# Replacing residues in a nanobody against a bacterial regulator

The target was the regulator of cell morphogenesis and NO signaling from Gammaproteobacteria, possibly just one domain of it.

Target sequence: MAYRDQPLGELALSIPRASALFRKYDMDYCCGGKQTLARAAARKELDVEVIEAELAKLAEQPIEKDWRSAPAGRNH

Starting nanobody, 124 residues: QVQLQESGGGLEQAGDSLRLSCAASGLTDNTIGMGWFRQAPGKEREFVAYILLLGGSTYYTNSVKGRFTISRDNAKNTVYLQMNSLKPEDTAVYYCARIVRIGRSGRRLGADYWGQGTQVTVSS

Predicted starting complex, target first:
């Protein structure tokens, strides 16, 4: 199933740092994340193909420390 | 505050190579990427390339694809544009910019901070 057709909440669970990516794009990730990536990107007038390419790169990366992030980013 | 400083511009002959640098400071967590734009005399500023900071994806306008490479130095907050096989039509002022938004079809880039620009001149 293409990333664009998957709910944000499922992507956030399966792809490391996907929630950080969604936060950078100010996408609605909270409340169970039931919107698909395509719908969330469309609501923000964002390019879903760019977001999918970034998710693919994150999925292929090993564990990575983000020295610039605060630990509690989910309630912003 | 975000500050961007370009360097590396100059006078080159067609076929030569040149590397531009953009030193960035003050980037915040809402920064999606960094990009290069250029403005030739009498023309509007146009997109050249951008790199996304989290995943490292790169994108290029068609006229530079295969000749220019955007990259970053993770240790220095510095973004580079390697320009190979330069052509006279590459002559422009090149600007570095912070990207905070990528719109549909990759065409509506939200750039909110710009460097001063560096001149690149390519003679035949």
């Amino acid at each position: 199933m293409a990333y664009r057709d998957q709910p944000l909440g499922e992507l956030a669970l399966s792809i490391p740092r996907a929630s950080a990516l969604f936060r950078k794009y100010d996408m609605d990730y909270c409340c169970g994340g039931k919107q698909t990536l395509a719908r969330a990107a469309a609501r923000k007038e964002l390019d879903v193909e760019v977001i999918e390419a970034e998710l693919a790169k994150l999925a292929e990366q090993p564990i990575e420390k983000d020295w610039r992030s605060a630990p509690a980013g989910r309630n912003h | 505050q975000v500050q961007l400083q370009e360097s590396g511009g100059g006078l080159e002959q067609a076929g030569d190579s040149l590397r531009l640098s953009c030193a960035a400071s003050g980037l915040t967590d809402n920064t999606i990427g960094m990009g290069w734009f250029r403005q030739a005399p009498g023309k509007e500023r146009e997109f050249v390339a951008y790199i996304l900071l989290l995943g490292g994806s790169t994108y290029y306008t068609n006229s530079v694809k295969g000749r220019f490479t955007i990259s970053r130095d993770n240790a220095k907050n510095t973004v580079y544009l390697q320009m190979n096989s330069l052509k006279p039509e590459d002559t422009a002022v090149y600007y570095c910019a912070r990207i905070v938004r990528i719109g549909r079809s990759g065409r509506r880039l939200g750039a909110d901070y710009w460097g001063q620009g560096t001149q690149v001149t390519v003679s035949s």

The site on the target combined helical residues (Ala20, Leu21, Lys24, Tyr25, Lys44, Val50, Ala53, Glu54, Lys57 and Leu58) with loop residues (Arg17, Glu45, Leu46, Asp47 and Gln61). All three of the nanobody's binding loops, CDR1 to CDR3, touched it. Numbering runs sequentially along each chain, without an antibody scheme.

Every structure and outcome here was computed, and none was measured. Each mutant was made from the best design so far and compared with it. Replacements always refer to the binder.

## Arg101→Pro

Arg101→Pro left the nanobody a weaker predicted binder. In CDR3, the arginine had hydrogen-bonded to the backbone of target Lys44 and rested against target Leu46. Proline has neither that reach nor a hydrogen to donate, which may explain the loss, although the mutant could not be placed reliably.

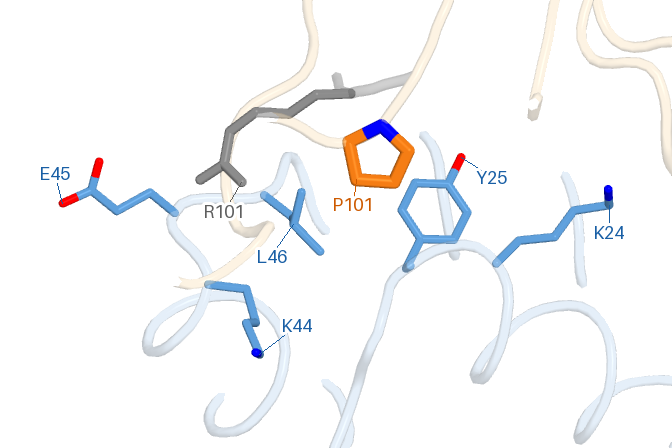
Arg101→Pro overlaid on the earlier pose near target Tyr25, Lys44 and Leu46, with the old side chain gray, the new one orange and target residues blue. Dashes in these pictures mark polar contacts in a single prediction; some don't hold up in repeat predictions, and the text doesn't count them.

## Gly56→Ala

Gly56→Ala rendered the binder less sticky in the model. This CDR2 glycine had made a backbone hydrogen bond to target Glu54. The mutant's pose was uncertain, but even a methyl group might disfavor the loop shape behind that bond.

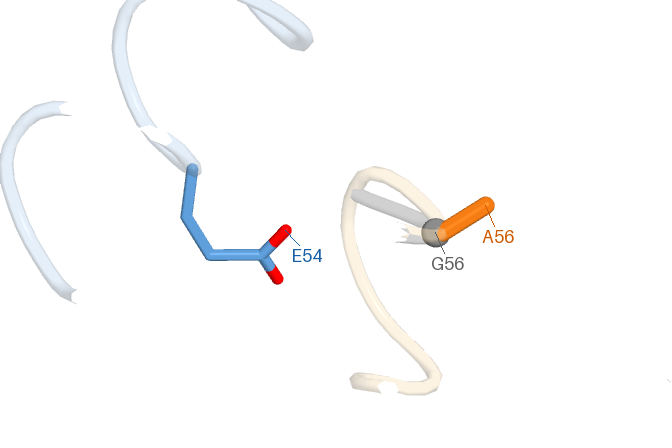
Gly56→Ala overlaid on the earlier pose beside target Glu54.

## Gly56→Asp and Gly103→Leu

My read on Gly56→Asp with Gly103→Leu: probably a loss in predicted affinity. Aspartate put a negative charge where the binder's backbone had bonded to target Glu54, itself negative. In CDR3, Gly103 had only grazed target Glu45, Leu46 and Asp47. No dependable pose emerged, and this mutant alone could not apportion the blame.

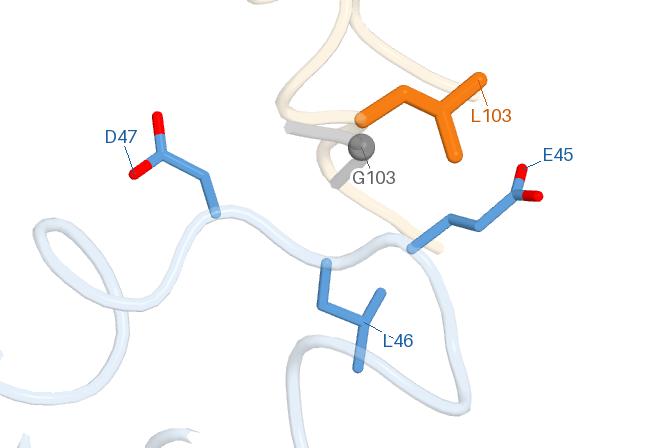
Gly103→Leu beside target Glu45, Leu46 and Asp47.

## Leu27→Glu

With Leu27→Glu, predicted binding was diminished. The CDR1 leucine had no lasting hold on the target and the mutant's placement was unclear, so the contacts offered no explanation.

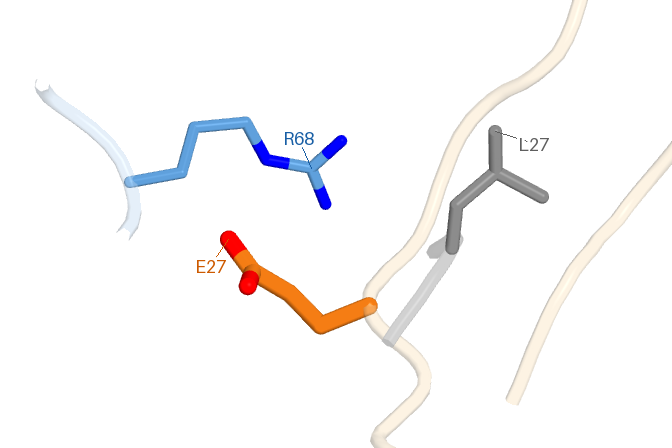
Leu27→Glu overlaid on the earlier pose, with target Arg68.

## Ser57→Thr and Gly110→Ser

Ser57→Thr with Gly110→Ser made for a stronger predicted binder, and both were carried forward. In CDR2, threonine preserved the serine's backbone and side-chain hydrogen bonds to target Glu54, while its packing moved from target Lys57 to Glu54. Keeping the hydroxyl and adding a methyl plausibly improved the fit. CDR3 position 110 had no consistent target contact before or after, but neither replacement was tested alone.

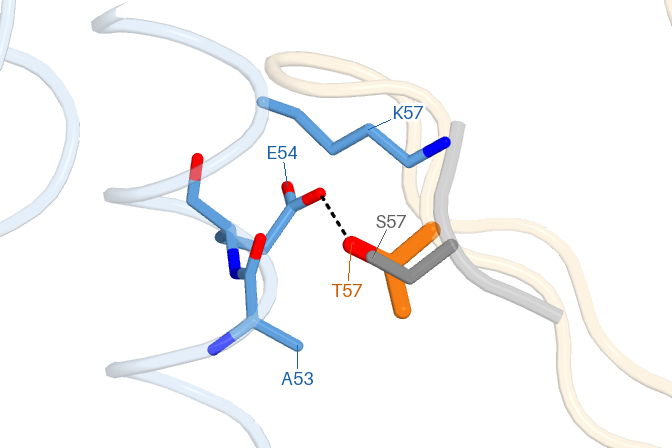
Ser57→Thr among target Ala53, Glu54 and Lys57.

## Gly103→Leu

Gly103→Leu, now by itself, made the modelled binder stickier and was kept. The leucine only brushed target residues 44 to 47, but its neighbors rearranged. Binder Arg101 gave up hydrogen bonds to the backbone of target Lys44 and Glu45, bonded instead to that of Lys24, and settled against target Tyr25. Binder Arg107 gained a salt bridge to target Asp47.

The benefit therefore seemed indirect, perhaps from reshaping CDR3. It also cast suspicion on Gly56→Asp in the earlier pair, though the background had since changed.

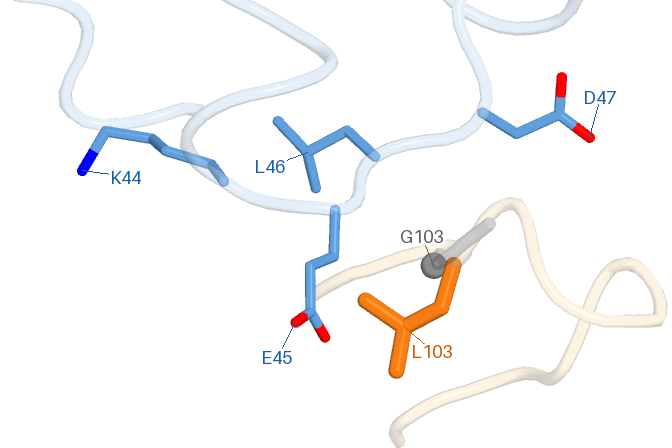
Gly103→Leu beside target Lys44, Glu45, Leu46 and Asp47.

## Arg101→Glu and Arg107→Lys

I read Arg101→Glu with Arg107→Lys as a probable large loss in computed affinity. Arg101 had bonded to the backbone of target Lys24 and lain against Tyr25 and Leu46, while Arg107 had formed salt bridges with target Asp47 and Glu49. Glutamate cannot donate that hydrogen bond, and lysine keeps the charge but loses arginine's forked tip. Either could have mattered, and the pose was unresolved.

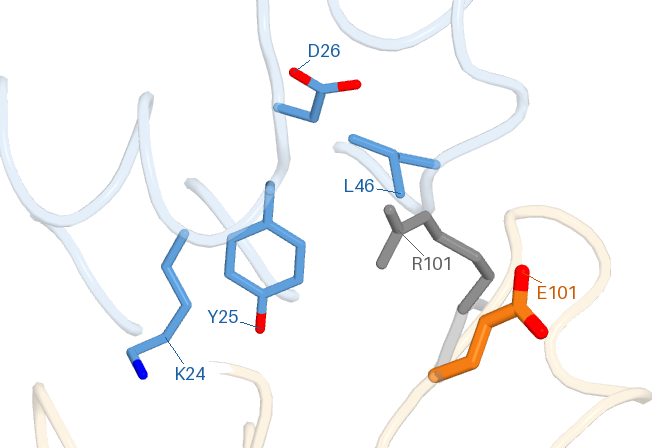
Arg101→Glu near target Lys24, Tyr25, Asp26 and Leu46.

## Ile32→Val and Ile102→Phe

Under Ile32→Val and Ile102→Phe, predicted binding was greatly diminished. Yet CDR1 position 32 still touched target Tyr25, and CDR3 position 102 kept its backbone bond to target Asp47 and its contact with Val50. Binder Thr57 even gained a hydrogen bond to the backbone of target Ala53. The contacts did not explain the drop, though a smaller valine or bulkier phenylalanine may have fitted less snugly.

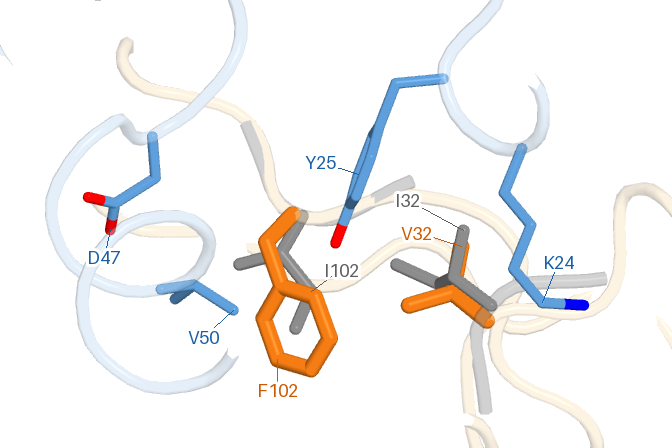
Ile32→Val and Ile102→Phe with target Lys24, Tyr25, Asp47 and Val50.

## Leu52→Ile

Leu52→Ile left a much weaker predicted binder. The CDR2 leucine had leaned on target Glu54. Isoleucine is the same size but branches closer to the backbone, which could have disturbed the loop. Without a trustworthy pose, that remained a guess.

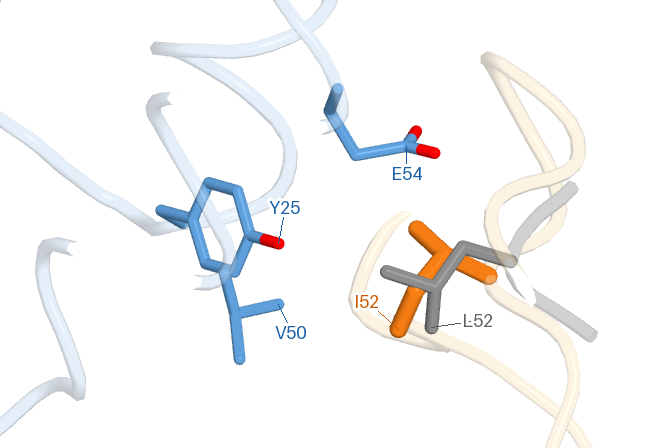
Leu52→Ile near target Tyr25, Val50 and Glu54.

## Arg104→Glu

Arg104→Glu rendered the binder far less sticky in the prediction. This CDR3 arginine had lain against target Ala42 and Glu45, sharing a backbone hydrogen bond with the latter. The mutant's pose was uncertain, but losing a long, positive side chain beside target Glu45 and Asp47 plausibly hurt, and a negative one could add repulsion.

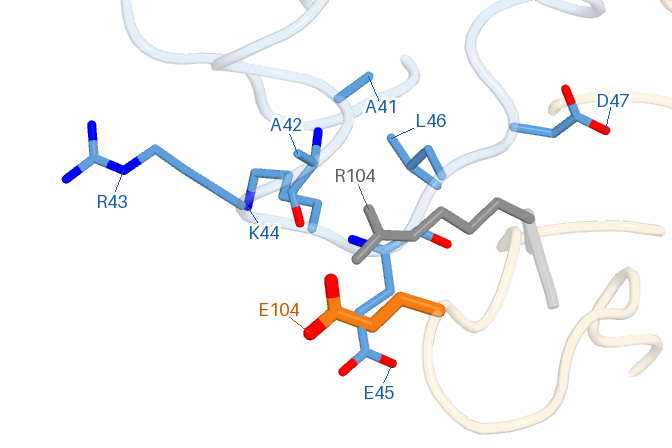
Arg104→Glu overlaid on the earlier pose near target Ala42, Glu45 and Asp47.

## Leu53→Thr and Ile102→His

My read on Leu53→Thr with Ile102→His: probably a steep fall in predicted affinity. CDR2's Leu53 had scarcely reached target Glu54, whereas Ile102 had bonded to target Asp47 through the backbone and nestled against Val50. A polar ring may suit that valine less well than isoleucine does. However, the pose was unreliable, and the threonine could also have contributed.

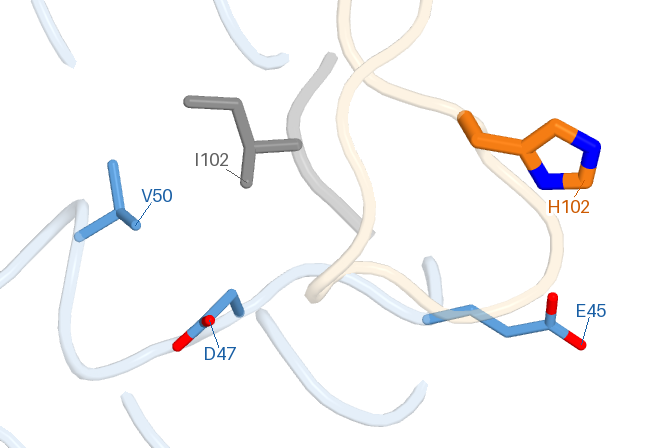
Ile102→His overlaid on the earlier pose near target Glu45, Asp47 and Val50.

## Arg101→Lys and Leu103→Ser

When Arg101→Lys was combined with Leu103→Ser, computed binding was diminished. Lys101 still touched target Leu46 but left Tyr25, and its hydrogen bond moved from the backbone of target Lys24 to that of Lys44. Ser103 only skimmed target Glu45 and Asp47. Binder Ile32 picked up target Lys24 as binder Leu54 lost it, and binder Arg107 lost its bridge to target Glu49. Position 101 had reverted toward its starting arrangement, which either replacement could have caused.

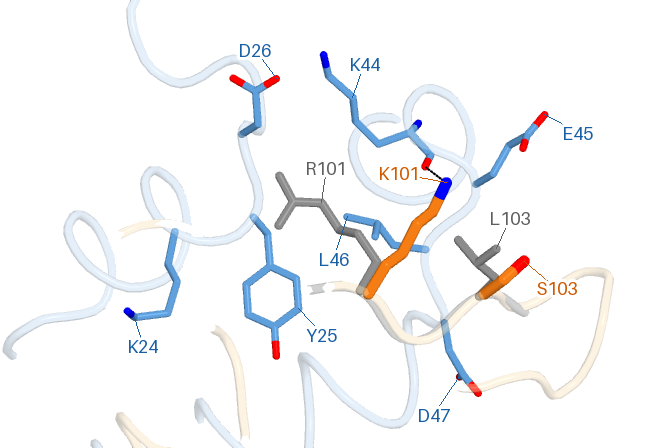
Arg101→Lys and Leu103→Ser with target Lys24, Tyr25 and Lys44 to Asp47.

## Gly55→Asn

Gly55→Asn left the nanobody a far weaker predicted binder. Like its CDR2 neighbor Gly56, this glycine had offered a backbone hydrogen bond to target Glu54. The mutant could not be positioned with confidence, but the turn may lack room for a side chain.

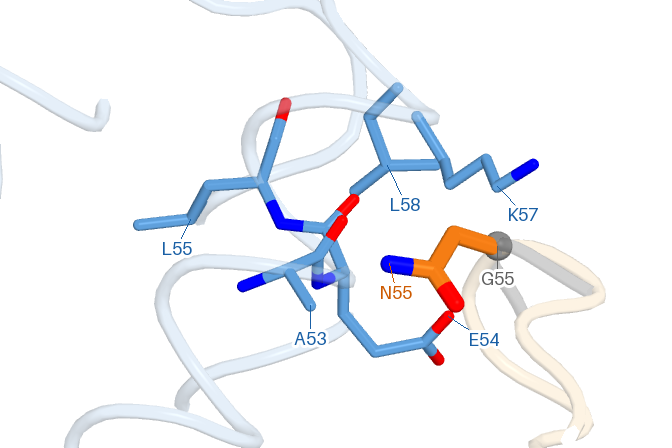
Gly55→Asn overlaid on the earlier pose near target Glu54, Lys57 and Leu58.

## Leu53→Phe

Leu53→Phe made the binder less sticky in the model. Both side chains hardly touched target Glu54, but the adjacent binder Leu54 lost its contact with target Lys24. Position 53 may help hold CDR2 in shape, a job that leucine's size and greasiness could suit.

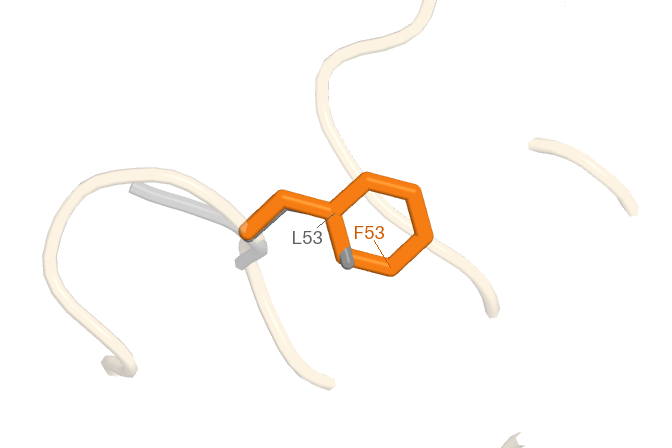
Leu53→Phe, with no target residue close enough to draw.

## Leu54→Ile

Here's my read on Leu54→Ile: probably a large loss in predicted affinity. The leucine had sat among target Ala20, Leu21, Lys24 and Leu58, a largely hydrophobic patch. Isoleucine retained the last three but missed Ala20. With size and chemistry so similar, the shape of the side chain was the likely cause.

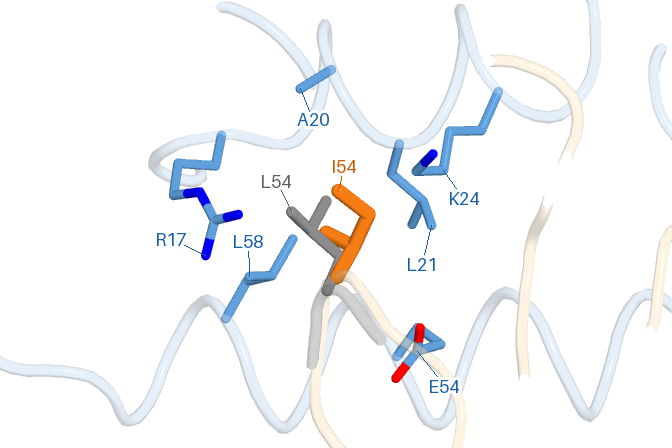
Leu54→Ile among target Ala20, Leu21, Lys24 and Leu58.

## Arg104→Ile and Arg107→Ile

With Arg104→Ile and Arg107→Ile, expected binding was sharply diminished. Arg104 had lain along target Ala42 and Glu45, and Arg107 had paired with target Asp47 and Glu49. Isoleucine cannot form salt bridges, and removing two positive charges from beside this acidic stretch probably cost attraction. No firm pose emerged, and the two effects could not be separated.

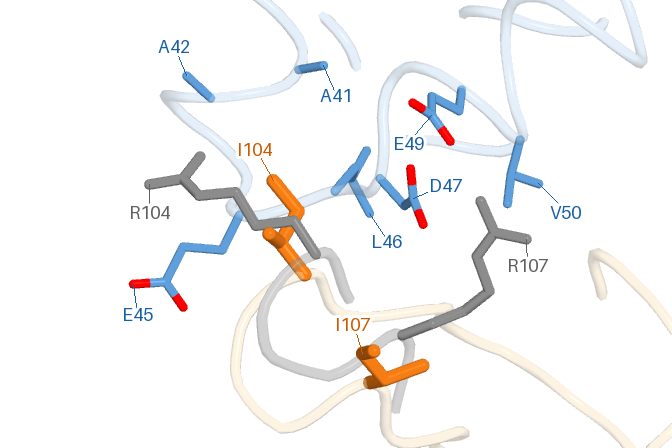
Arg104→Ile and Arg107→Ile near target Ala42, Glu45, Asp47 and Glu49.

## Val100→Leu and Gly106→Pro

Val100→Leu with Gly106→Pro left a stronger predicted binder, and both were kept. Neither CDR3 position had a persistent target contact just before or after the change. Binder Leu103, however, now packed against target Leu46, while binder Arg107 lost its bridge to target Glu49. Proline may have stiffened the loop, or leucine may have supported it better, but neither was tested separately.

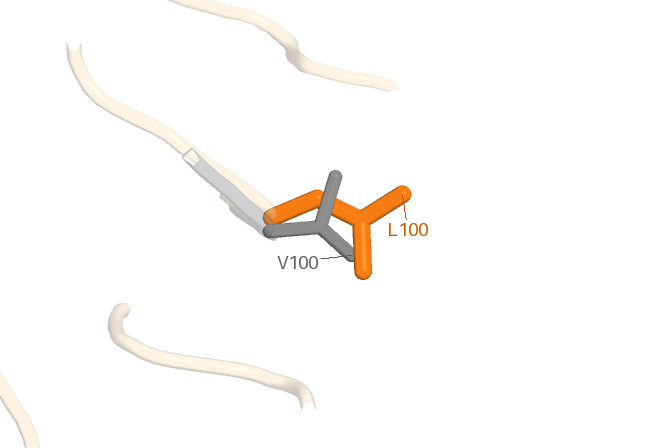
Val100→Leu, with no target residue close enough to draw.

## The final design

That mutant was the best overall, carrying Ser57→Thr, Val100→Leu, Gly103→Leu, Gly106→Pro and Gly110→Ser. It was predicted to bind far better than the starting nanobody, with a confidently modelled interface.

Final sequence: QVQLQESGGGLEQAGDSLRLSCAASGLTDNTIGMGWFRQAPGKEREFVAYILLLGGTTYYTNSVKGRFTISRDNAKNTVYLQMNSLKPEDTAVYYCARILRILRSPRRLSADYWGQGTQVTVSS

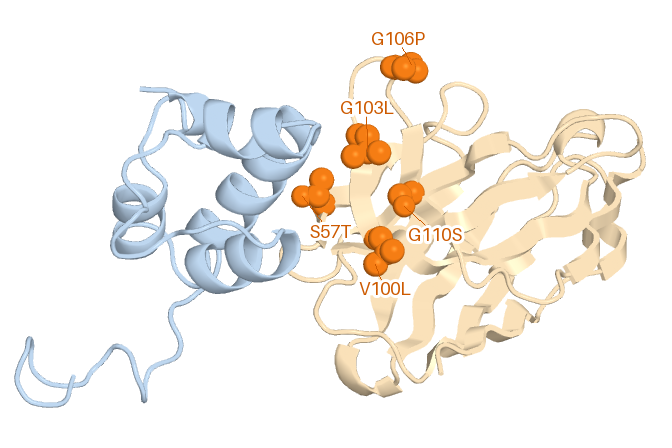
The final complex, with the target pale blue, the binder pale orange and side chains that differ from the start shown as orange spheres.

## What this target wants

The predictions favored a CDR2 that gathered hydrogen bonds around target Glu54, using Gly55, Gly56 and the small hydroxyl-bearing Thr57. They favored leucine at binder positions 52 to 54, with Leu54 filling the patch formed by target Ala20, Leu21, Lys24 and Leu58. In CDR1, the best design bonded to target Lys24 through the backbones of Asp29 and Thr31, and set Ile32 against target Tyr25.

In CDR3, the models favored arginine at 101 to reach the backbone of target Lys24, and at 104 and 107 beside target Glu45 and Asp47. They also favored aliphatic side chains at 102 and 103, against target Val50 and Leu46. Leu100, Pro106 and Ser110 may have helped indirectly, though each arrived in a pair. So did the replacements at 32, 102 and 107, making those preferences less certain.

The predictions argued against side chains at binder positions 55 and 56, isoleucine at 52 or 54, phenylalanine at 53, glutamate at 27, and removing or reversing the positive charges of CDR3.